Side-chain swaps in a nanobody against a Rhynchospora pubera GDSL esterase/lipase

Target, a GDSL esterase/lipase or possibly one domain of it: MNLFSCYFFILFISCYGLAKTTTQNFTSIFSFGNSYTDTGNYQILAASAGSLNSNVEFPPYPYGSTFFGHPAGRFCDGRLTIDFIAKEYGLPFIQPSKEKNASFTQGANFAVAAAPAFPVEFFEKNGFVSYQLLRSSLDYQLAWFEEKKTSLCNTTAECIQYFGKSLFIFGEFGVNDYTLLLLAGKSVQDVTNSYAPQVVKLISEAVEVNLQLYIRALENKG

Starting nanobody: QVQLVESGGGLVQPGGSLRLSCAASGFIFRYYTMNWYRQVPGQGLEWVTSIFTASLTAYADSVKGRFTVSRDNPKSTVSLQMNSLKPEDTGVYYCMADNGYKRGDKHWGQGTQVTVSS

Modelled complex:
């Protein structure tokens, strides 16, 4: 079964063109997105760039307070959708990929708060922002996945075996793109009719380029 | 093998037009951001324009409104229509392919000369 899941945060939501089966037993989760999915990467990257003091908890109270009792690197007051998905499959909470002291054999979270789907260079080169964006767009997240892959499997055959048991989650993406475009003076009609379809196409092509081999391997297990 | 072959350069008078083309082979063209750079005499390599995998575009301020980048994915070509050319547009124009989904995967053409002078 050649499935991947896309969903909105309100619902468990509809996949774009594919059905998810709850009987699939996944041994790892790899996730990409923005603040709706980020389990700690923004804090790590921003601290490294000198934007945050690394000794201060971020995001601050009340983030994390309803489940963790303290800030936990999440942009919500409890658990993210990704946290519930990991629990559903009997997996630990998915570690942020930038955490130096984590094991990633059961998955990694590449999502970063504020991340757009379009390359950050698109916004910068067009003058849609007056400042340098954090290097965190989908293309950077995919590059980090490629780097992490070498610690998880060493041959094409090993990678097919390993990632054939993995769940890949893309989303949320788009909100930060649309916000930046609107702030840059694009109309709502431009965003809706021109840019939003391109976000969807970009995500679809990213899956094809980087994951198609592993998705076909998952189908063949059936 | 990956190849990028630029064409369409030449000598043109100020105010004239040229259309550059870059023919690509050896990679899946639609996955690449296509870029034009130029080497201007007495200056370093200068970014001119990009057309991203989603066909979004960006232009250097010096060429906005005069240059138009386009791509034809079925034919694996990128084109640069250059209008209202000025002497400062003189240089060697390079096509560069940058994988939009695998950073660091870049390919360069050999360049084509554009000369704008009376």
């Amino acid at each position: 079964m050649n499935l991947f899941s896309c969903y909105f945060f309100i619902l468990f939501i509809s996949c774009y063109g594919l059905a998810k089966t709850t009987t699939q037993n996944f041994t790892s989760i790899f996730s990409f997105g923005n603040s709706y999915t980020d389990t700690g990467n923004y804090q790590i990257l921003a601290a490294s760039a000198g934007s945050l003091n690394s000794n201060v908890e971020f995001p601050p109270y009340p983030y994390g307070s309803t489940f963790f009792g303290h800030p936990a690197g999440r942009f919500c007051d409890g658990r993210l959708t990704i946290d519930f998905i990991a629990k559903e499959y009997g997996l630990p909470f998915i570690q942020p990929s930038k955490e130096k002291n984590a094991s990633f054999t059961q998955g990694a979270n590449f999502a970063v708060a504020a991340a757009p789907a379009f390359p950050v260079e698109f916004f910068e080169k067009n003058g849609f922002v007056s400042y340098q964006l954090l290097r965190s767009s989908l293309d950077y997240q995919l590059a980090w996945f490629e780097e992490k892959k070498t610690s998880l499997c060493n041959t094409t055959a090993e990678c097919i075996q390993y990632f054939g048991k993995s769940l890949f989650i893309f989303g949320e993406f788009g909100v930060n793109d649309y916000t930046l475009l609107l702030l840059a003076g694009k109309s709502v009609q431009d965003v809706t009719n021109s840019y939003a379809p391109q976000v969807v196409k970009l995500i679809s092509e990213a899956v094809e380029v980087n994951l198609q081999l592993y998705i076909r391997a998952l189908e063949n297990k059936g | 093998q990956v190849q990028l072959v630029e064409s369409g350069g030449g000598l043109v008078q100020p105010g004239g037009s040229l259309r550059l083309s870059c023919a690509a082979s050896g990679f899946i063209f639609r996955y690449y951001t296509m870029n034009w750079y130029r080497q201007v005499p007495g200056q370093g390599l200068e970014w001119v324009t990009s057309i991203f995998t989603a066909s979004l575009t960006a232009y250097a301020d010096s060429v906005k409104g005069r240059f138009t980048v386009s791509r034809d994915n079925p034919k694996s070509t990128v084109s640069l229509q250059m209008n209202s050319l000025k002497p400062e547009d003189t240089g060697v124009y390079y096509c560069m392919a940058d994988n939009g989904y695998k950073r660091g995967d870049k390919h360069w053409g050999q360049g084509t000369q554009v000369t704008v002078s009376s």

The site was mostly helical. Binder F52 and L56 in CDR2 covered a hydrophobic patch of target F118, P119 and F122, while binder W47, T57 and A58 lay along target K125 and N126. In CDR1 and CDR3, R30 and R103 formed salt bridges to acidic target residues, and Y31 and Y101 touched target V209.

All structures and outcomes here were computed predictions, with nothing measured in an assay. Numbering ran sequentially along each chain, without an antibody scheme. Each trial altered the best binder so far, called the template, and was compared with it.

In trial 1, L56I+A58Q was predicted to reduce affinity greatly. L56 had rested against target F118, F122, Y195 and Q198, and A58 against target K125, but the variant had no reliable pose. Either the branching of isoleucine or the bulk of glutamine may have spoiled the fit.

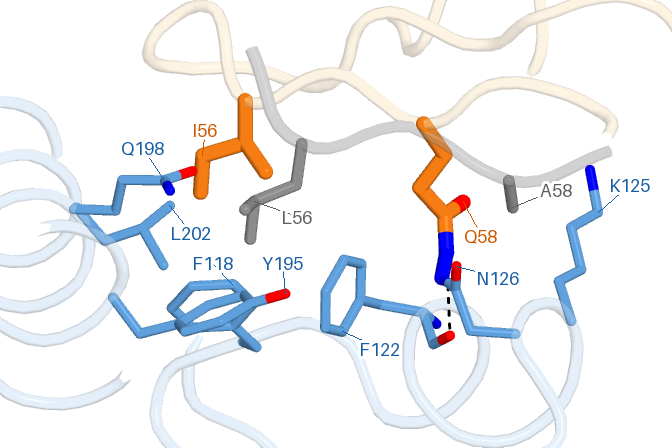
L56I+A58Q near target F118, F122 and K125, with old side chains gray, new ones orange and target residues blue. The close-ups each come from a single predicted structure, whose polar contacts are dashed; the discussion ignores those that don't recur across predictions.

For trial 2, F52D+Y101H, predicted binding was far weaker than the template's. F52 had covered target P119 and F122, and Y101 had lain along the target helix from L202 to V209, hydrogen bonding to E205. No dependable complex emerged. A carboxylate on the hydrophobic patch was a plausible cause, though the swaps were not separated.

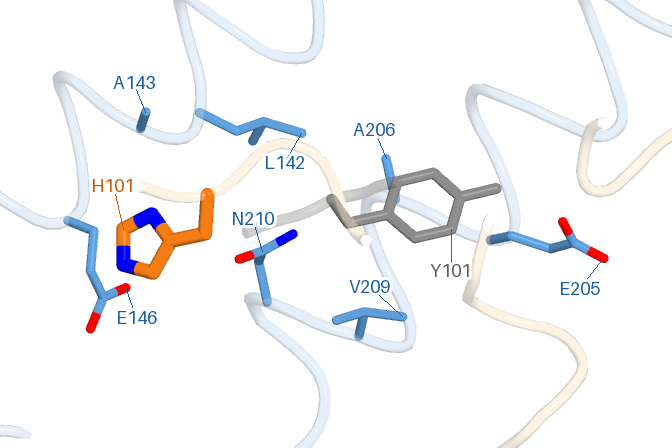
Y101H laid onto the template's pose, near target E205, A206 and V209.

With A58N in trial 3, the modelled binder appeared to bind much less tightly. Alanine had sat against target K125, and the asparagine variant could not be placed with confidence. This suggested little room for a larger polar group.

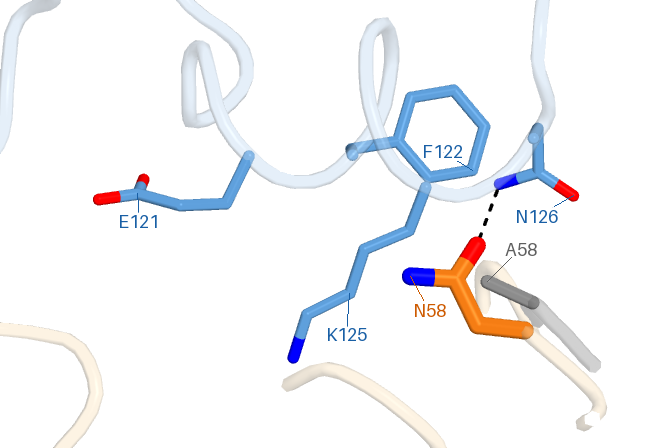
A58N beside target K125 and N126.

In trial 4, Y31F+Y101W was predicted to be about neutral for affinity, and was not kept. F31 still touched target V209 but lacked tyrosine's hydrogen bond to E208. W101 also retained V209, trading its other target contacts for L142, E146 and a backbone hydrogen bond with A143. These positions seemed to tolerate different aromatic rings.

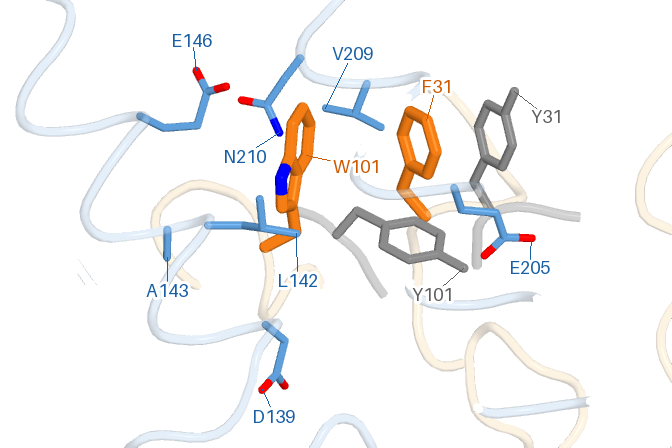
Y31F+Y101W among target L142, A143, E146 and V209.

For trial 5, F52W+R103K, predicted binding improved, and the pair entered the template. W52 kept target P119 and F122 and extended to E121 and K125. K103 held the salt bridge to target D139 and the packing against Y140 and A143, but lost arginine's bridge to E121 and hydrogen bond to Y140. The broader ring may have outweighed these losses and others elsewhere, though neither swap was tried alone.

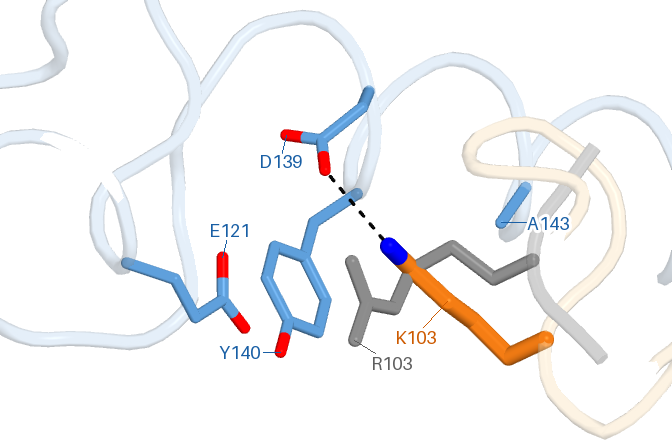
R103K near target E121, D139, Y140 and A143.

With L56V in trial 6, the binder appeared to bind less tightly in the prediction. Valine still met target F118, F122 and Y195 and added Q198, while binder K103 lost touch with target A143. The contacts did not clearly explain the drop, but a shorter side chain may have filled the patch less snugly.

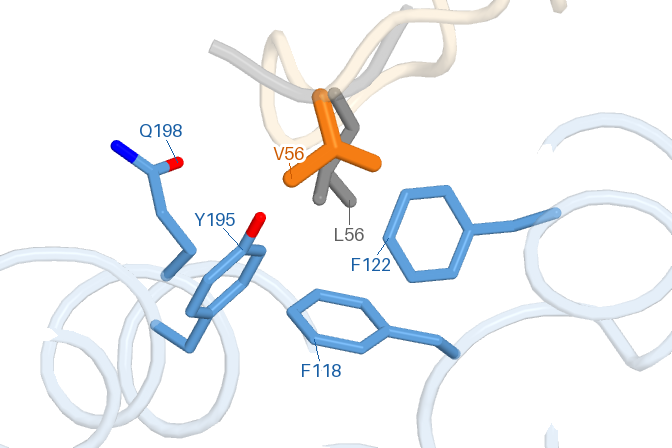
L56V against target F118, F122, Y195 and Q198.

In trial 7, S50R+K103H was predicted to cut affinity sharply. S50 in CDR2 had only grazed target K125, whereas K103 had paired with target D139. The variant had no trustworthy pose. Arginine may have crowded or repelled K125, and a mostly uncharged histidine would be a poor partner for D139.

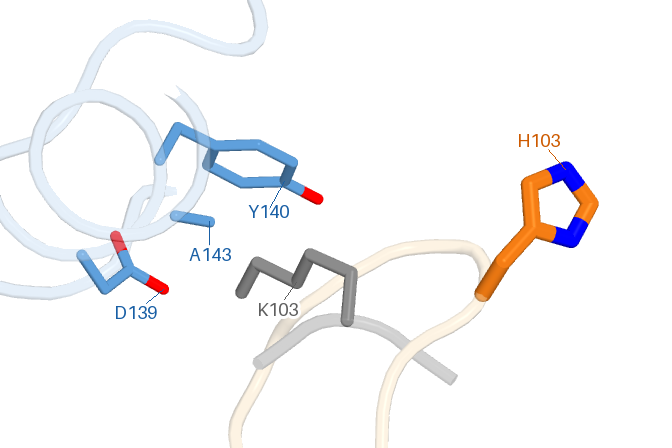
K103H laid onto the template's pose, near target D139, Y140 and A143.

For trial 8, G100N, computed binding was stronger, and the swap was carried forward. This CDR3 glycine had brushed target D139, and asparagine only brushed D139 and A143, while binder S55 gained contact with target Q198. Direct contact explained little, so replacing a flexible glycine may have steadied the loop.

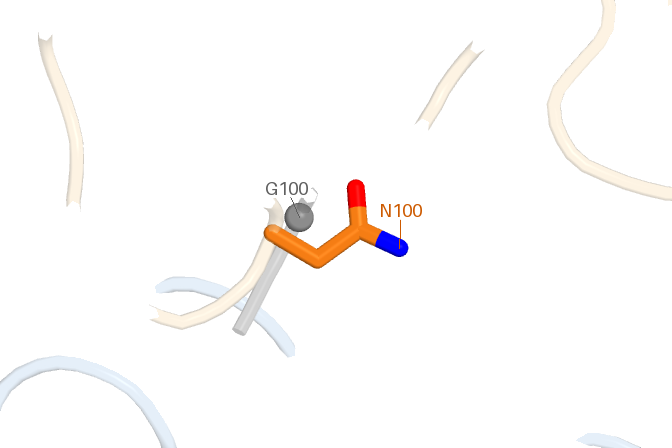
G100N, with no target residue near enough to draw.

With S50Q+W52R in trial 9, the binder was expected to bind far less tightly. W52 had spanned target P119, E121, F122 and K125, and the variant could not be positioned reliably. As in trial 2, a charge had replaced the ring at 52, although added bulk at 50 could also have been responsible.

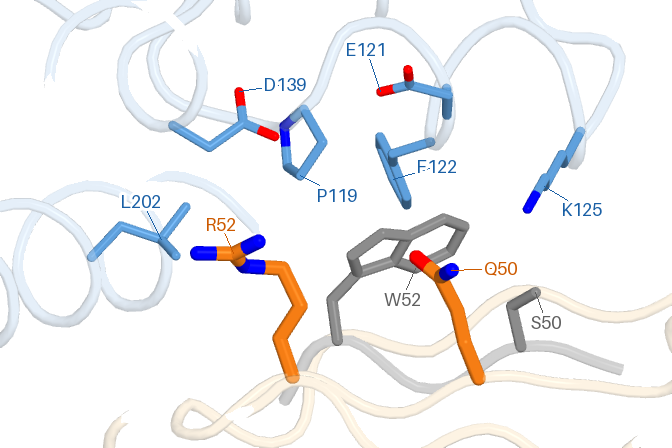
S50Q+W52R near target P119, E121, F122 and K125.

In trial 10, S50Y alone was predicted to lower affinity greatly. Serine had scarcely reached target K125, and tyrosine left no convincing complex. Position 50 probably needed to stay small, which could also have contributed in trials 7 and 9.

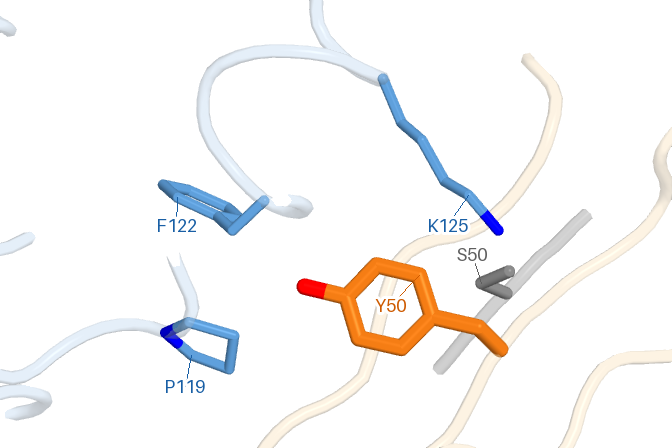
S50Y near target P119, F122 and K125.

For trial 11, Y31A+Y59L, predicted binding improved, and both swaps joined the template. A31 only skimmed target V209, where tyrosine had packed, and L59 in CDR2 lost a faint touch on target K125. Meanwhile binder R30 gained packing against target E208 and V209, and binder Y101 against target D139. Removing bulk may have let these residues settle closer, but neither swap could be credited separately.

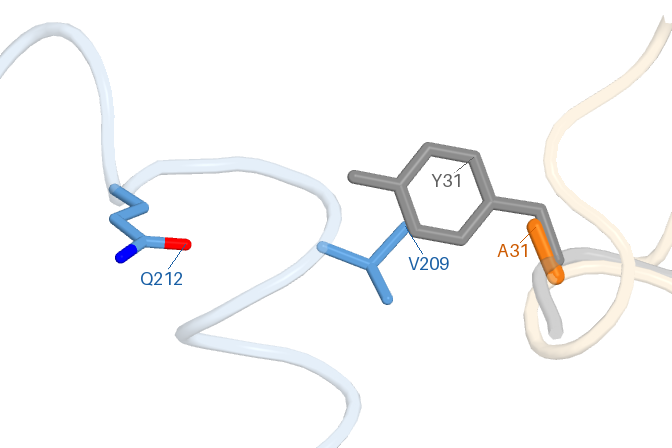
Y31A beside target V209 and Q212.

With L56M+K103T in trial 12, the modelled binder appeared to bind much more loosely. M56 still lay on target F118 and F122, but T103 made no steady contact, giving up the salt bridge to target D139 and the packing on Y140 and A143. Binder S50 gained a hydrogen bond to target K125. Losing lysine seemed the likelier cause, although methionine was never tested alone.

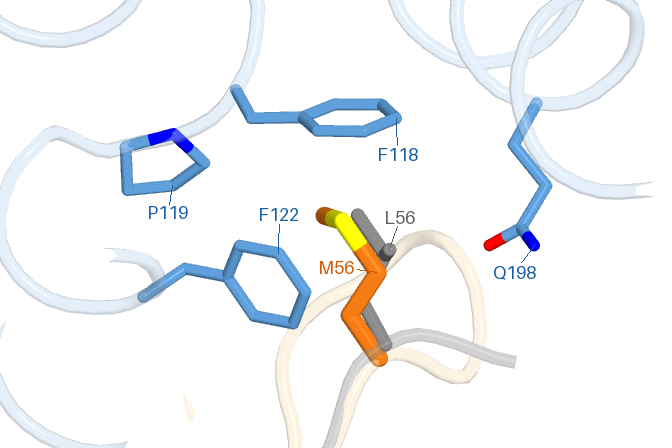
L56M against target F118, P119 and F122.

In trial 13, L56K was predicted to reduce affinity severely. Leucine had covered target F118 and F122, and with lysine no credible pose was found. Burying a charge against those rings was probably too costly.

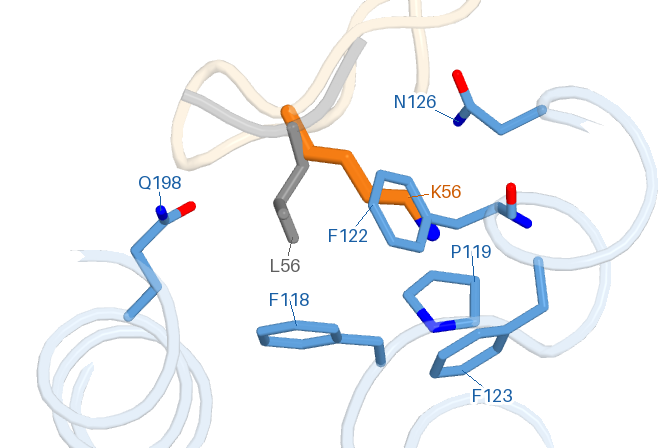
L56K laid onto the template's pose, near target F118, F122 and F123.

For trial 14, A58S, predicted binding was essentially unchanged, and the template kept alanine. Serine preserved the packing on target K125 and added hydrogen bonds to its backbone and to target N126. A small side chain apparently fitted, with the new bonds perhaps only repaying those lost to water.

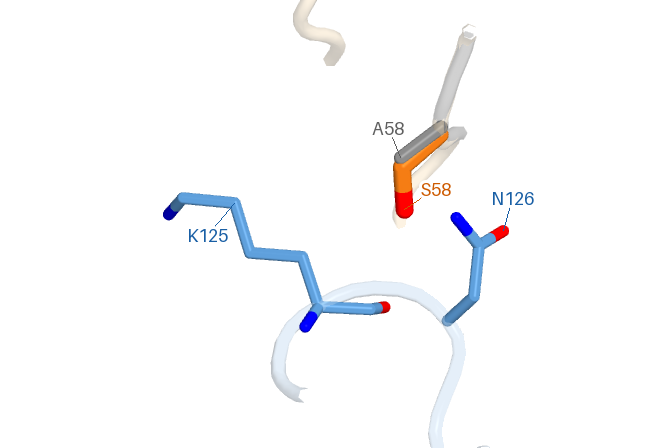
A58S beside target K125 and N126.

With R30M+Y101Q in trial 15, the binder was computed to bind far less tightly. R30 had bridged to target E208, and Y101 by then rested on target D139, L142, V209 and N210. The variant's placement was uncertain, and the missing charge, the missing ring or both could have been the cause.

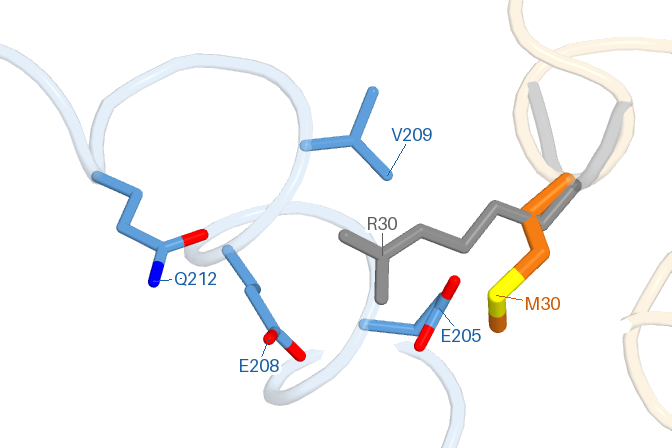
R30M laid onto the template's pose, near target E205, E208 and V209.

In trial 16, L56T+K103Y was predicted to weaken affinity greatly. T56 still touched target F118 and F122, though with a smaller, more polar side chain. Y103 kept target Y140 and A143 but lost D139, and binder S55 left target Q198. As in trial 12, the drop accompanied loss of the salt bridge, but the swap at 56 may have contributed.

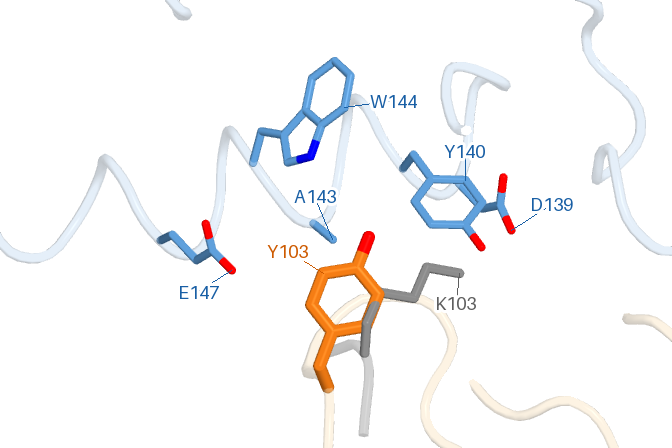
K103Y near target D139, Y140, A143 and W144.

The best design carried Y31A+F52W+Y59L+G100N+R103K. It was predicted to bind far better than the start, with a confidently modelled interface.

Final nanobody: QVQLVESGGGLVQPGGSLRLSCAASGFIFRAYTMNWYRQVPGQGLEWVTSIWTASLTALADSVKGRFTVSRDNPKSTVSLQMNSLKPEDTGVYYCMADNNYKKGDKHWGQGTQVTVSS

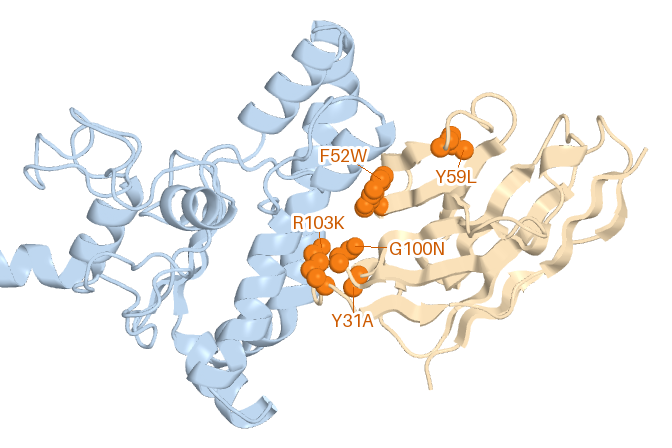
The final complex, with the target pale blue, the binder pale orange and side chains that differ from the start as orange spheres.

The predictions favored hydrophobic cover for target F118, P119 and F122, supplied by a large aromatic at binder 52 and leucine at 56. They also favored a positive side chain at binder 103 facing target D139. Arginine at 30 facing target E208 and an aromatic at 101 completed the main contacts, although the evidence at 30, 52, 101 and 103 came only from paired swaps. Beside target K125, small residues did best, serine at binder 50 and alanine or serine at 58. Positions with little direct contact also mattered, with asparagine favored at binder 100 and alanine at 31 together with leucine at 59. The predictions argued against putting charge on the hydrophobic patch, shortening 56, adding bulk at 50 or 58, and giving up the salt bridges to target D139 and E208.